# A nanobody against a plasmid stabilization protein, one variant at a time

The target is a plasmid stabilization protein from Azospirillaceae.

Target sequence: MNYSVAPLVLDDLDEIYAYVEDIEDENGADVVIDDLYNAFAKISSSPGMGHRRQDLTDHDVFFWTALKRYAVVYRKTSPIAIVRVIPWRRMEPVLLTAAGGFRI

Starting nanobody, the first template, numbered sequentially from its first residue: QVQLVESGGGLVQPGGSLRLSCAASGFNVRFYVMAWFRQAPGKEREGVSWLEAGGDDTTYVDSVKDRFTISRHNANNTVYLQMNMLKPEDTAIYYCAAISGNYNIRGADAYDYWGQGTQVTVSS

Backbone model:
């Protein structure tokens, strides 16, 4: 496993953890986090399986769907850089453009 | 603010056991690689054990394998190092450390957060 995690991802994970803990419980939130880290490892071993979304961002990033509902946003760098983890339902183009303040 | 506080060190005879604790505040230990490092007098700080972010995957250096066990208790946001069958060469200051991601985790220079250390002395 060979990936880095950007600081904003930690904020994203805190938000996901709090949401899942509220609707399920702490154990459910732990499982979601574990599964997301498994997804990061899969991406790092097979970084070509993600896709670009030029309709959402002009950043040089790729998207992979984890757990059927989270967009894992990453750069194909060495190591692979995980830059965001955002639920697809909360995805807005203005949040992902450089002009809109999306930080990578 | 992020803080790591080690405890549980002490003086123990060869063959004895100690359990080190690393209490974390300011972040969730499940989101980080948590590691124990140690530094003997006159030596460089060396890694001992690693617990990966998410899940329960663990790694140990050969010299402590089967004697030391790293673990995480999410309810109190604490990481432990159970040390069994202690030897004089295990004498060191033991440090808890944390980093996000899993790149270059074996080197001490990669770690963002460090505790103050706890002394372990194995002597007759």

Every structure and every binding effect described here is a computed prediction; nothing was measured in a laboratory.

1. The first variant carries R30Y + F31W + N102H. In the template, R30 (CDR1) forms salt bridges with target D30 and D34, and its neighbor F31 packs among target L10's helix partners L13, D14, Y17 and I33. N102 (CDR3) uses its side chain to hydrogen-bond the backbone of target M1 and Y3. Predicted affinity falls sharply, and the template stays. The model no longer places the binder confidently, so no new contacts can be read. One likely factor is the loss of R30's positive charge opposite two acids.

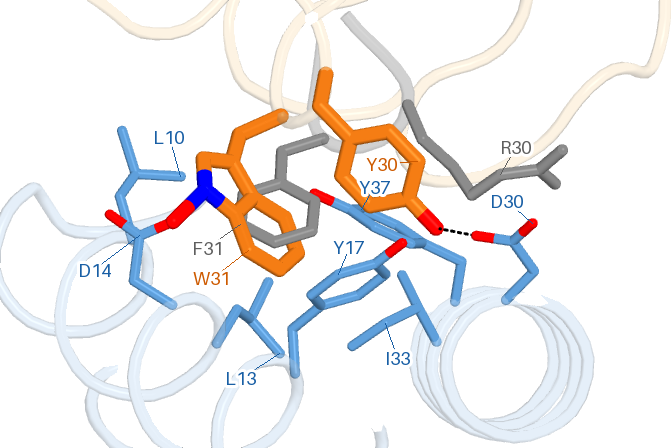
Binder substitutions R30Y and F31W near target L10, L13, D14, Y17, D30, I33 and Y37, with old side chains gray, new ones orange and target residues blue. Dashes in these pictures mark polar contacts in a single prediction; the discussion ignores those that don't recur across predictions.

2. Next comes N28W + G55K + N102V. N28 (CDR1) only grazes target Y17, while G55 (CDR2) makes a backbone hydrogen bond to target D34. N102 again holds the backbone of target M1 and Y3. This variant is expected to be a much weaker binder, and the template is kept. Its placement is too uncertain to show what replaces those contacts. Valine cannot hydrogen-bond through its side chain as asparagine does, which may contribute.

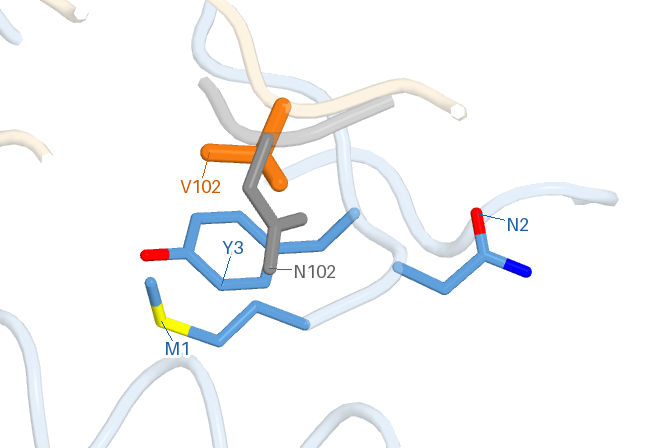
Binder substitution N102V beside target M1, N2 and Y3.

3. The third variant combines E52A + G54A + G101S + G107S. Binder E52 (CDR2) and G107 (CDR3) have no steady target contact. G54 (CDR2) lies lightly against target D34 and Y37, and G101 (CDR3) against Y3, S4 and V5. Binding is predicted to diminish greatly, so the template is unchanged. Again the pose is unreliable. Replacing three glycines may stiffen loops that depend on their flexibility, though the contacts cannot confirm this.

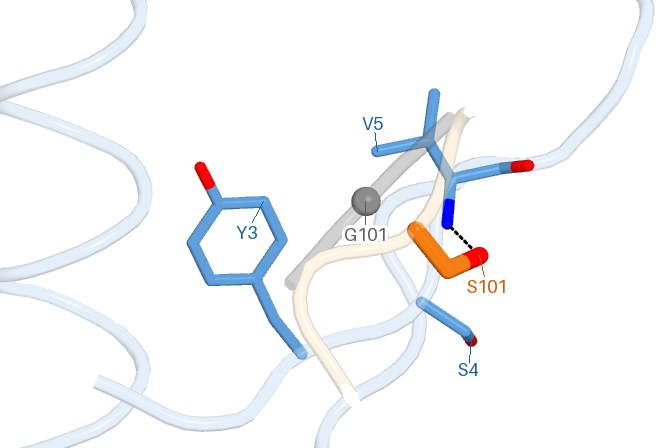
Binder substitution G101S near target Y3, S4 and V5.

4. E52A + G54A return here, joined by I105T + D109E. Of the four binder residues, only G54 comes near the target, lightly touching D34 and Y37; I105 and D109, both in CDR3, have no steady contact. Predicted affinity drops by a large margin, and the template stands. No dependable interface emerges. G54A is common to this variant and the last, as is E52A, so neither can be singled out, and the contacts do not explain the result.

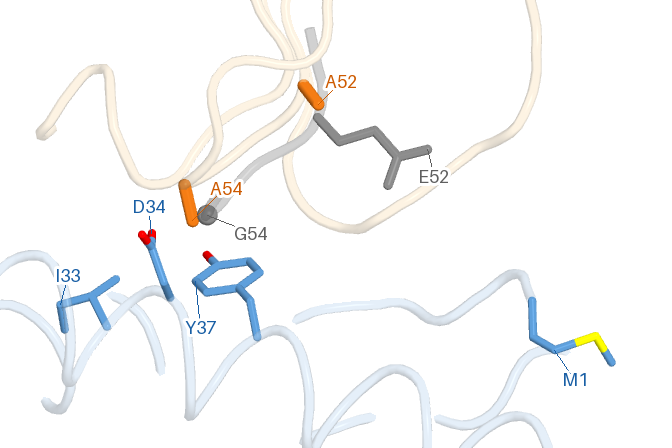
Binder substitutions E52A and G54A, with target M1, I33, D34 and Y37 drawn.

5. This variant brings Y32F + E52A + I99L + S100I. Y32 (CDR1) and S100 (CDR3) both pack on target L10, whereas E52 and I99 have no steady contact. The combination is predicted to boost binding by a large margin, and all four substitutions are carried forward in a new template. F32 still packs on L10, and I100 now covers target V5 as well. The larger, greasy isoleucine probably suits this apolar patch, but the four changes were not separated. E52A, at least, is tolerated in this company.

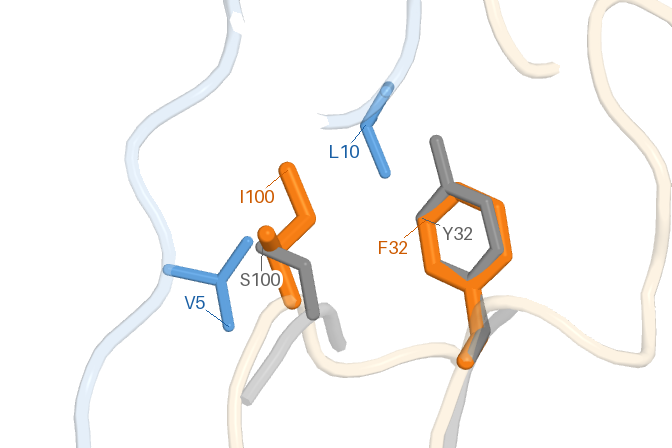
Binder substitutions Y32F and S100I against target V5 and L10.

6. Now the template receives F27Y + R30F + A53Y + Y103L. F27 (CDR1) packs on target L10 and D14, R30 keeps its salt bridges with D30 and D34, A53 (CDR2) packs on Y37, and Y103 (CDR3) packs on N2 and P79. The variant is expected to be a far weaker binder, so the template remains. Yet a good deal of contact survives: Y27 adds a hydrogen bond to target D11, Y53 reaches Y3 as well as Y37, and L103 still packs on N2 and P79. F30 packs on D30, I33 and D34 but has no charge to pair with the two acids, a plausible cost.

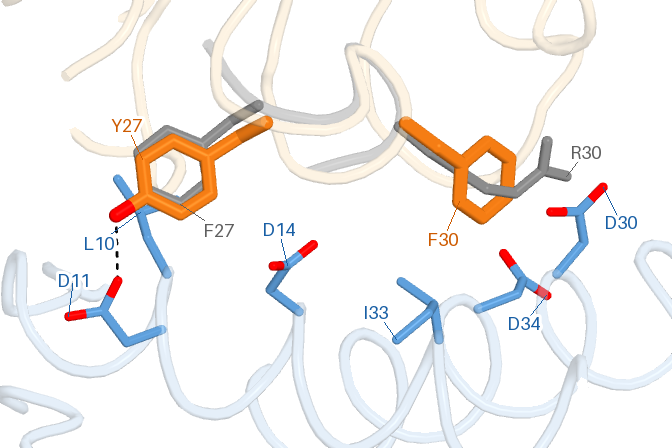
Binder substitutions F27Y and R30F near target L10, D11, D14, D30, I33 and D34.

7. Variant seven is F32Y + A53P + I100V + R106P. In the template, F32 packs on target L10, I100 on V5 and L10, and A53 on Y37; R106 (CDR3) has no steady contact. Predicted affinity falls steeply, and nothing is carried forward. The binder's position becomes uncertain. Proline restricts the backbone, so two new prolines may disturb the loops, but the smaller valine and the more polar tyrosine changed at the same time.

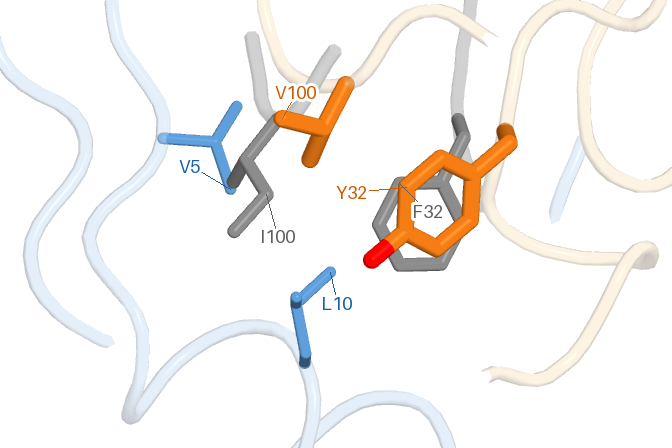
Binder substitutions F32Y and I100V near target V5 and L10.

8. F27I + G54F + G55N are tried together. F27 packs on target L10 and D14, G54 lies lightly against D34 and Y37, and G55 contributes its backbone hydrogen bond to D34. Binding is predicted to diminish strongly, leaving the template in place. No trustworthy set of new contacts is available. Phenylalanine is very bulky for a position where glycine already sits close to the target, so crowding is a reasonable suspicion.

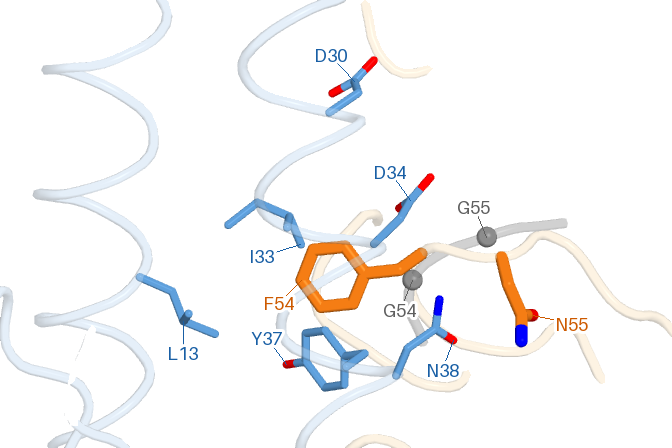
Binder substitutions G54F and G55N laid onto the earlier design's pose, with target L13, D30, I33, D34, Y37 and N38.

9. The ninth variant has N28W + I100S + Y103N. N28 barely reaches target Y17, I100 packs on V5 and L10, and Y103 packs on N2 and P79. It is expected to be a much weaker binder than the template, which is retained. W28 gains a hydrogen bond to target D14 and N103 one to N2, but S100 now only brushes V5 and L10. Binder R30 also shifts toward Y17, losing its salt bridge with D34. Small, polar serine likely covers the apolar patch poorly.

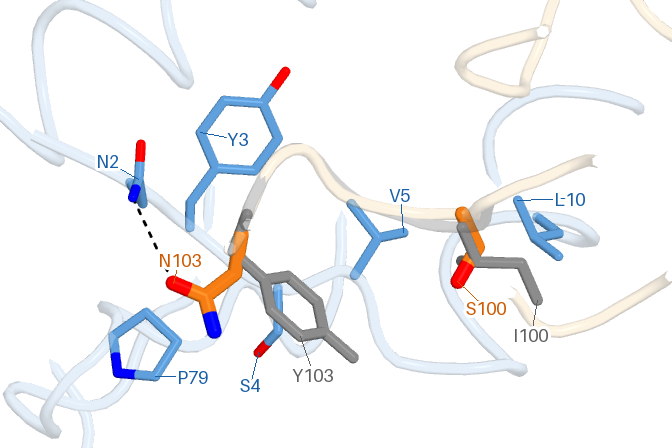
Binder substitutions I100S and Y103N near target N2, Y3, S4, V5, L10 and P79.

10. Here the changes are F27L + R30N + Y103N. The template's F27 packs on target L10 and D14, R30 pairs with D30 and D34, and Y103 packs on N2 and P79. Predicted affinity is far lower, and the template does not change. The model gives no clear docking arrangement. Asparagine is neutral, so it cannot replace arginine's salt bridges; that may be part of the loss.

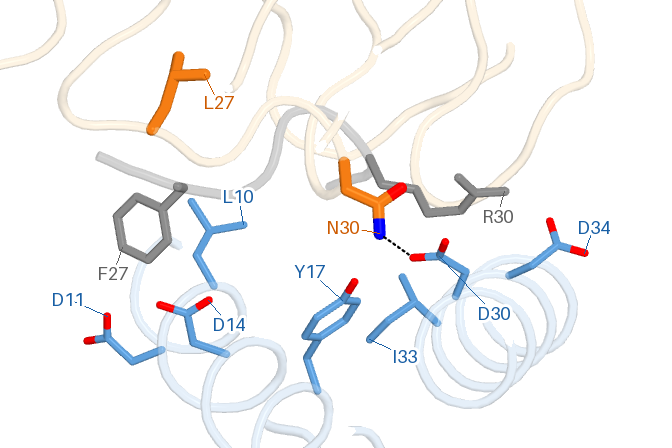
Binder substitutions F27L and R30N near target L10, D11, D14, Y17, D30, I33 and D34.

11. F27K + F31Y + G55S come next. F27 packs on target L10 and D14; F31 packs on L10, L13, D14, Y17 and I33, with a backbone hydrogen bond to Y37; G55 has its backbone hydrogen bond to D34. This variant is expected to be a stronger binder, and all three substitutions join the template. K27 keeps its packing and adds salt bridges with target D11 and D14. Y31 keeps most of its packing and the bond to Y37, while its side chain hydrogen-bonds D14 and the backbone of L13 and D14. S55 only grazes D34. New polar and charged pairing at the acidic helix probably outweighs that lost bond.

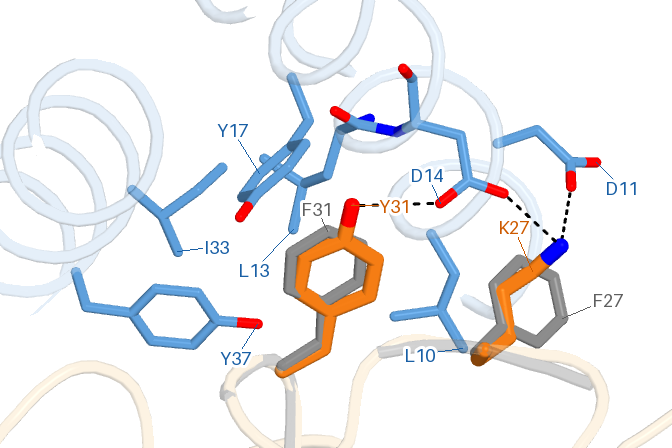
Binder substitutions F27K and F31Y near target L10, D11, L13, D14, Y17, I33 and Y37.

12. Two positions go back to phenylalanine in K27F + Y31F + G101S + N102G. K27 holds target D11 and D14 through salt bridges, Y31 hydrogen-bonds around L13 and D14, G101 touches Y3, S4 and V5 lightly, and N102's side chain bonds the backbone of M1. Binding is predicted to diminish drastically, and the template survives intact. The pose cannot be trusted. Phenylalanine offers neither charge nor hydrogen bonds, but the CDR3 changes may matter just as much.

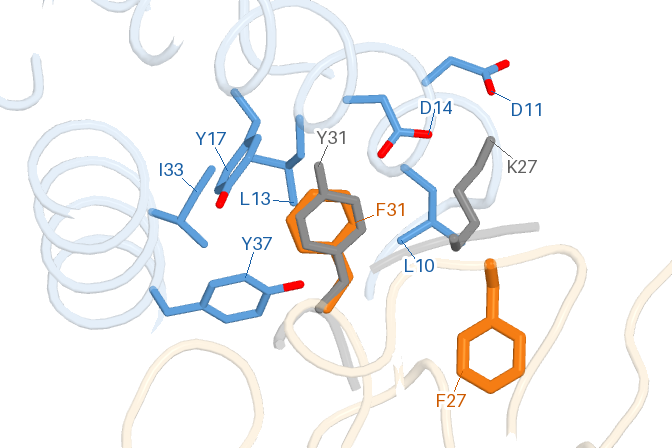
Binder substitutions K27F and Y31F near target L10, D11, L13, D14, Y17, I33 and Y37.

13. The next set is R30N + I100E + N102Y. R30 pairs with target D30 and D34, I100 packs on V5 and L10, and N102 bonds the backbone of M1 and packs on Y3. The variant is expected to bind far more weakly, so the template holds. Its interface cannot be resolved with confidence. A charged glutamate is a poor match for apolar V5 and L10, which is one probable contributor.

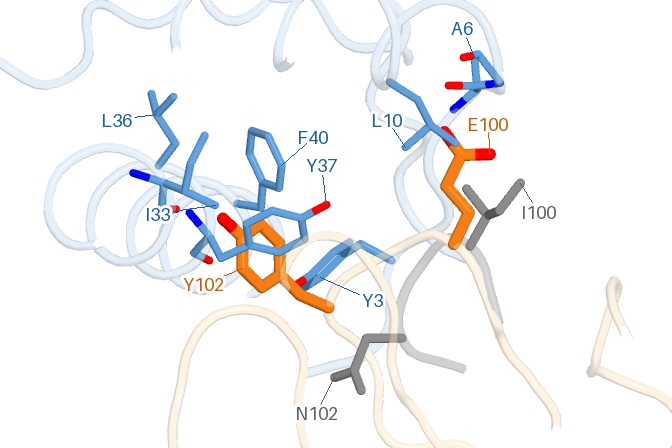
Binder substitutions I100E and N102Y laid onto the earlier design's pose, with target Y3, A6, P7, L10, I33, L36, Y37 and F40.

14. A53V + I100L + N102M exchange side chains at three contact positions. A53 packs on target Y37, I100 on V5 and L10, and N102 on Y3, with its side chain also bonding the backbone of M1. Predicted affinity falls clearly, though less severely than in most weaker variants so far; the template stays. V53 and L100 keep their packing. M102 keeps its backbone hydrogen bond with Y3 but loses the one to M1, as methionine's side chain is a poor hydrogen-bonding partner. R30 also turns toward Y17, giving up its salt bridge with D34.

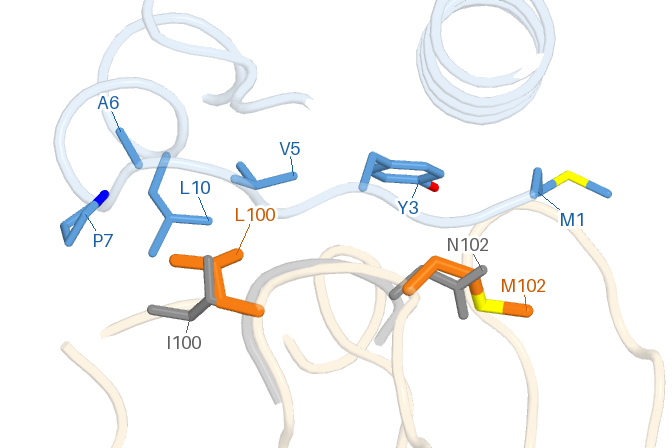
Binder substitutions I100L and N102M near target M1, Y3, V5, A6, P7 and L10.

15. This variant carries Y31R + G54S + Y103H. Y31 packs on target L10, L13, D14 and I33 and hydrogen-bonds D14, G54 sits lightly by D34 and Y37, and Y103 packs on N2 and P79. A large drop in binding is predicted, and the template is kept. No reliable contacts replace the old ones. Arginine's charge could suit D14, but it fits less well among L10, L13 and I33.

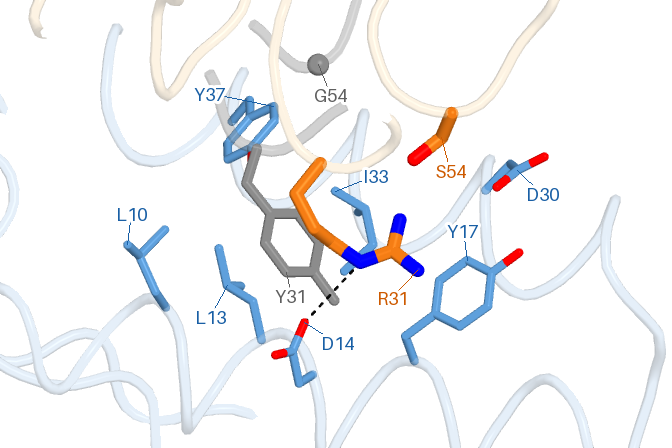
Binder substitutions Y31R and G54S near target L10, L13, D14, Y17, D30, I33 and Y37.

16. The last variant is Y31D + I100Q + G101I. Y31 has the same packing and hydrogen bonds as before, I100 packs on target V5 and L10, and G101 lies lightly against Y3, S4 and V5. It is expected to be a much weaker binder, so the template is final. The model finds no secure placement. Aspartate would put a negative charge beside target D14, where repulsion is likely.

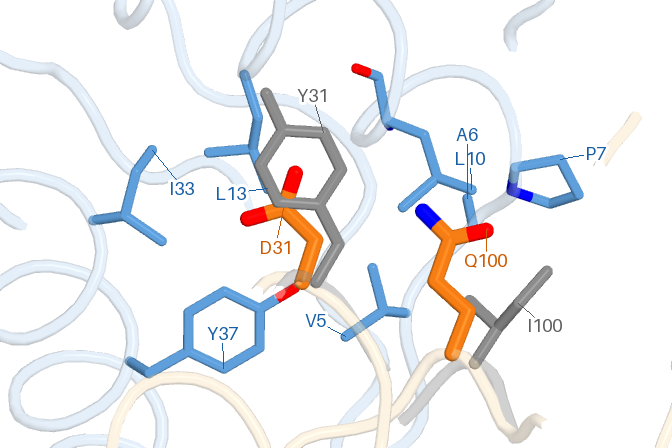
Binder substitutions Y31D and I100Q laid onto the earlier design's pose, with target V5, A6, P7, L10, L13, I33 and Y37.

The best design overall is the template set by variant 11, predicted to bind far more strongly than the starting nanobody. Its sequence: QVQLVESGGGLVQPGGSLRLSCAASGKNVRYFVMAWFRQAPGKEREGVSWLAAGSDDTTYVDSVKDRFTISRHNANNTVYLQMNMLKPEDTAIYYCAALIGNYNIRGADAYDYWGQGTQVTVSS

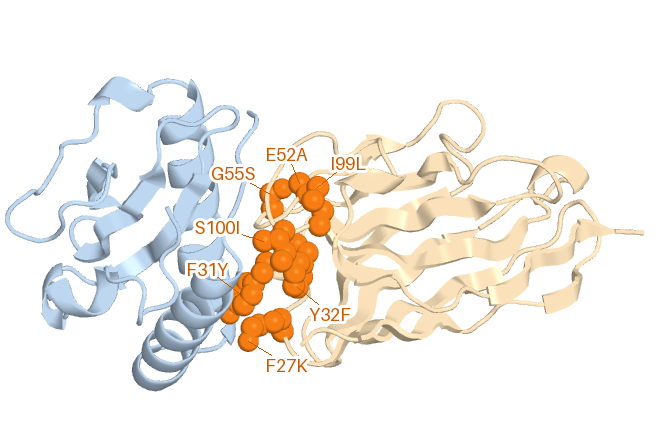
The whole final complex, with the target pale blue, the binder pale orange and the side chains that differ from the start shown as orange spheres.

What this target wants, according to the predictions, is a binder that answers both its acids and its greasy patches. In CDR1, positive charge is favored at position 30, facing target D30 and D34, and at 27, near D11 and D14. Position 31 favors tyrosine, which combines packing with hydrogen bonds; tryptophan, arginine and aspartate all appear in weaker variants. Position 32 favors phenylalanine against L10.

In CDR3, position 100 favors isoleucine over V5 and L10; small, polar or charged replacements fare badly, and even leucine and valine come in weaker sets. Asparagine at 102 and tyrosine at 103 are best kept, since every set that changes them is predicted to be weaker. The same caution applies to glycines 54 and 101 and to the small alanine at 53. Position 55 accepts serine in one stronger set, but lysine and asparagine only appear in weaker ones. Because substitutions were always tested in groups, these are preferences, not proven single effects.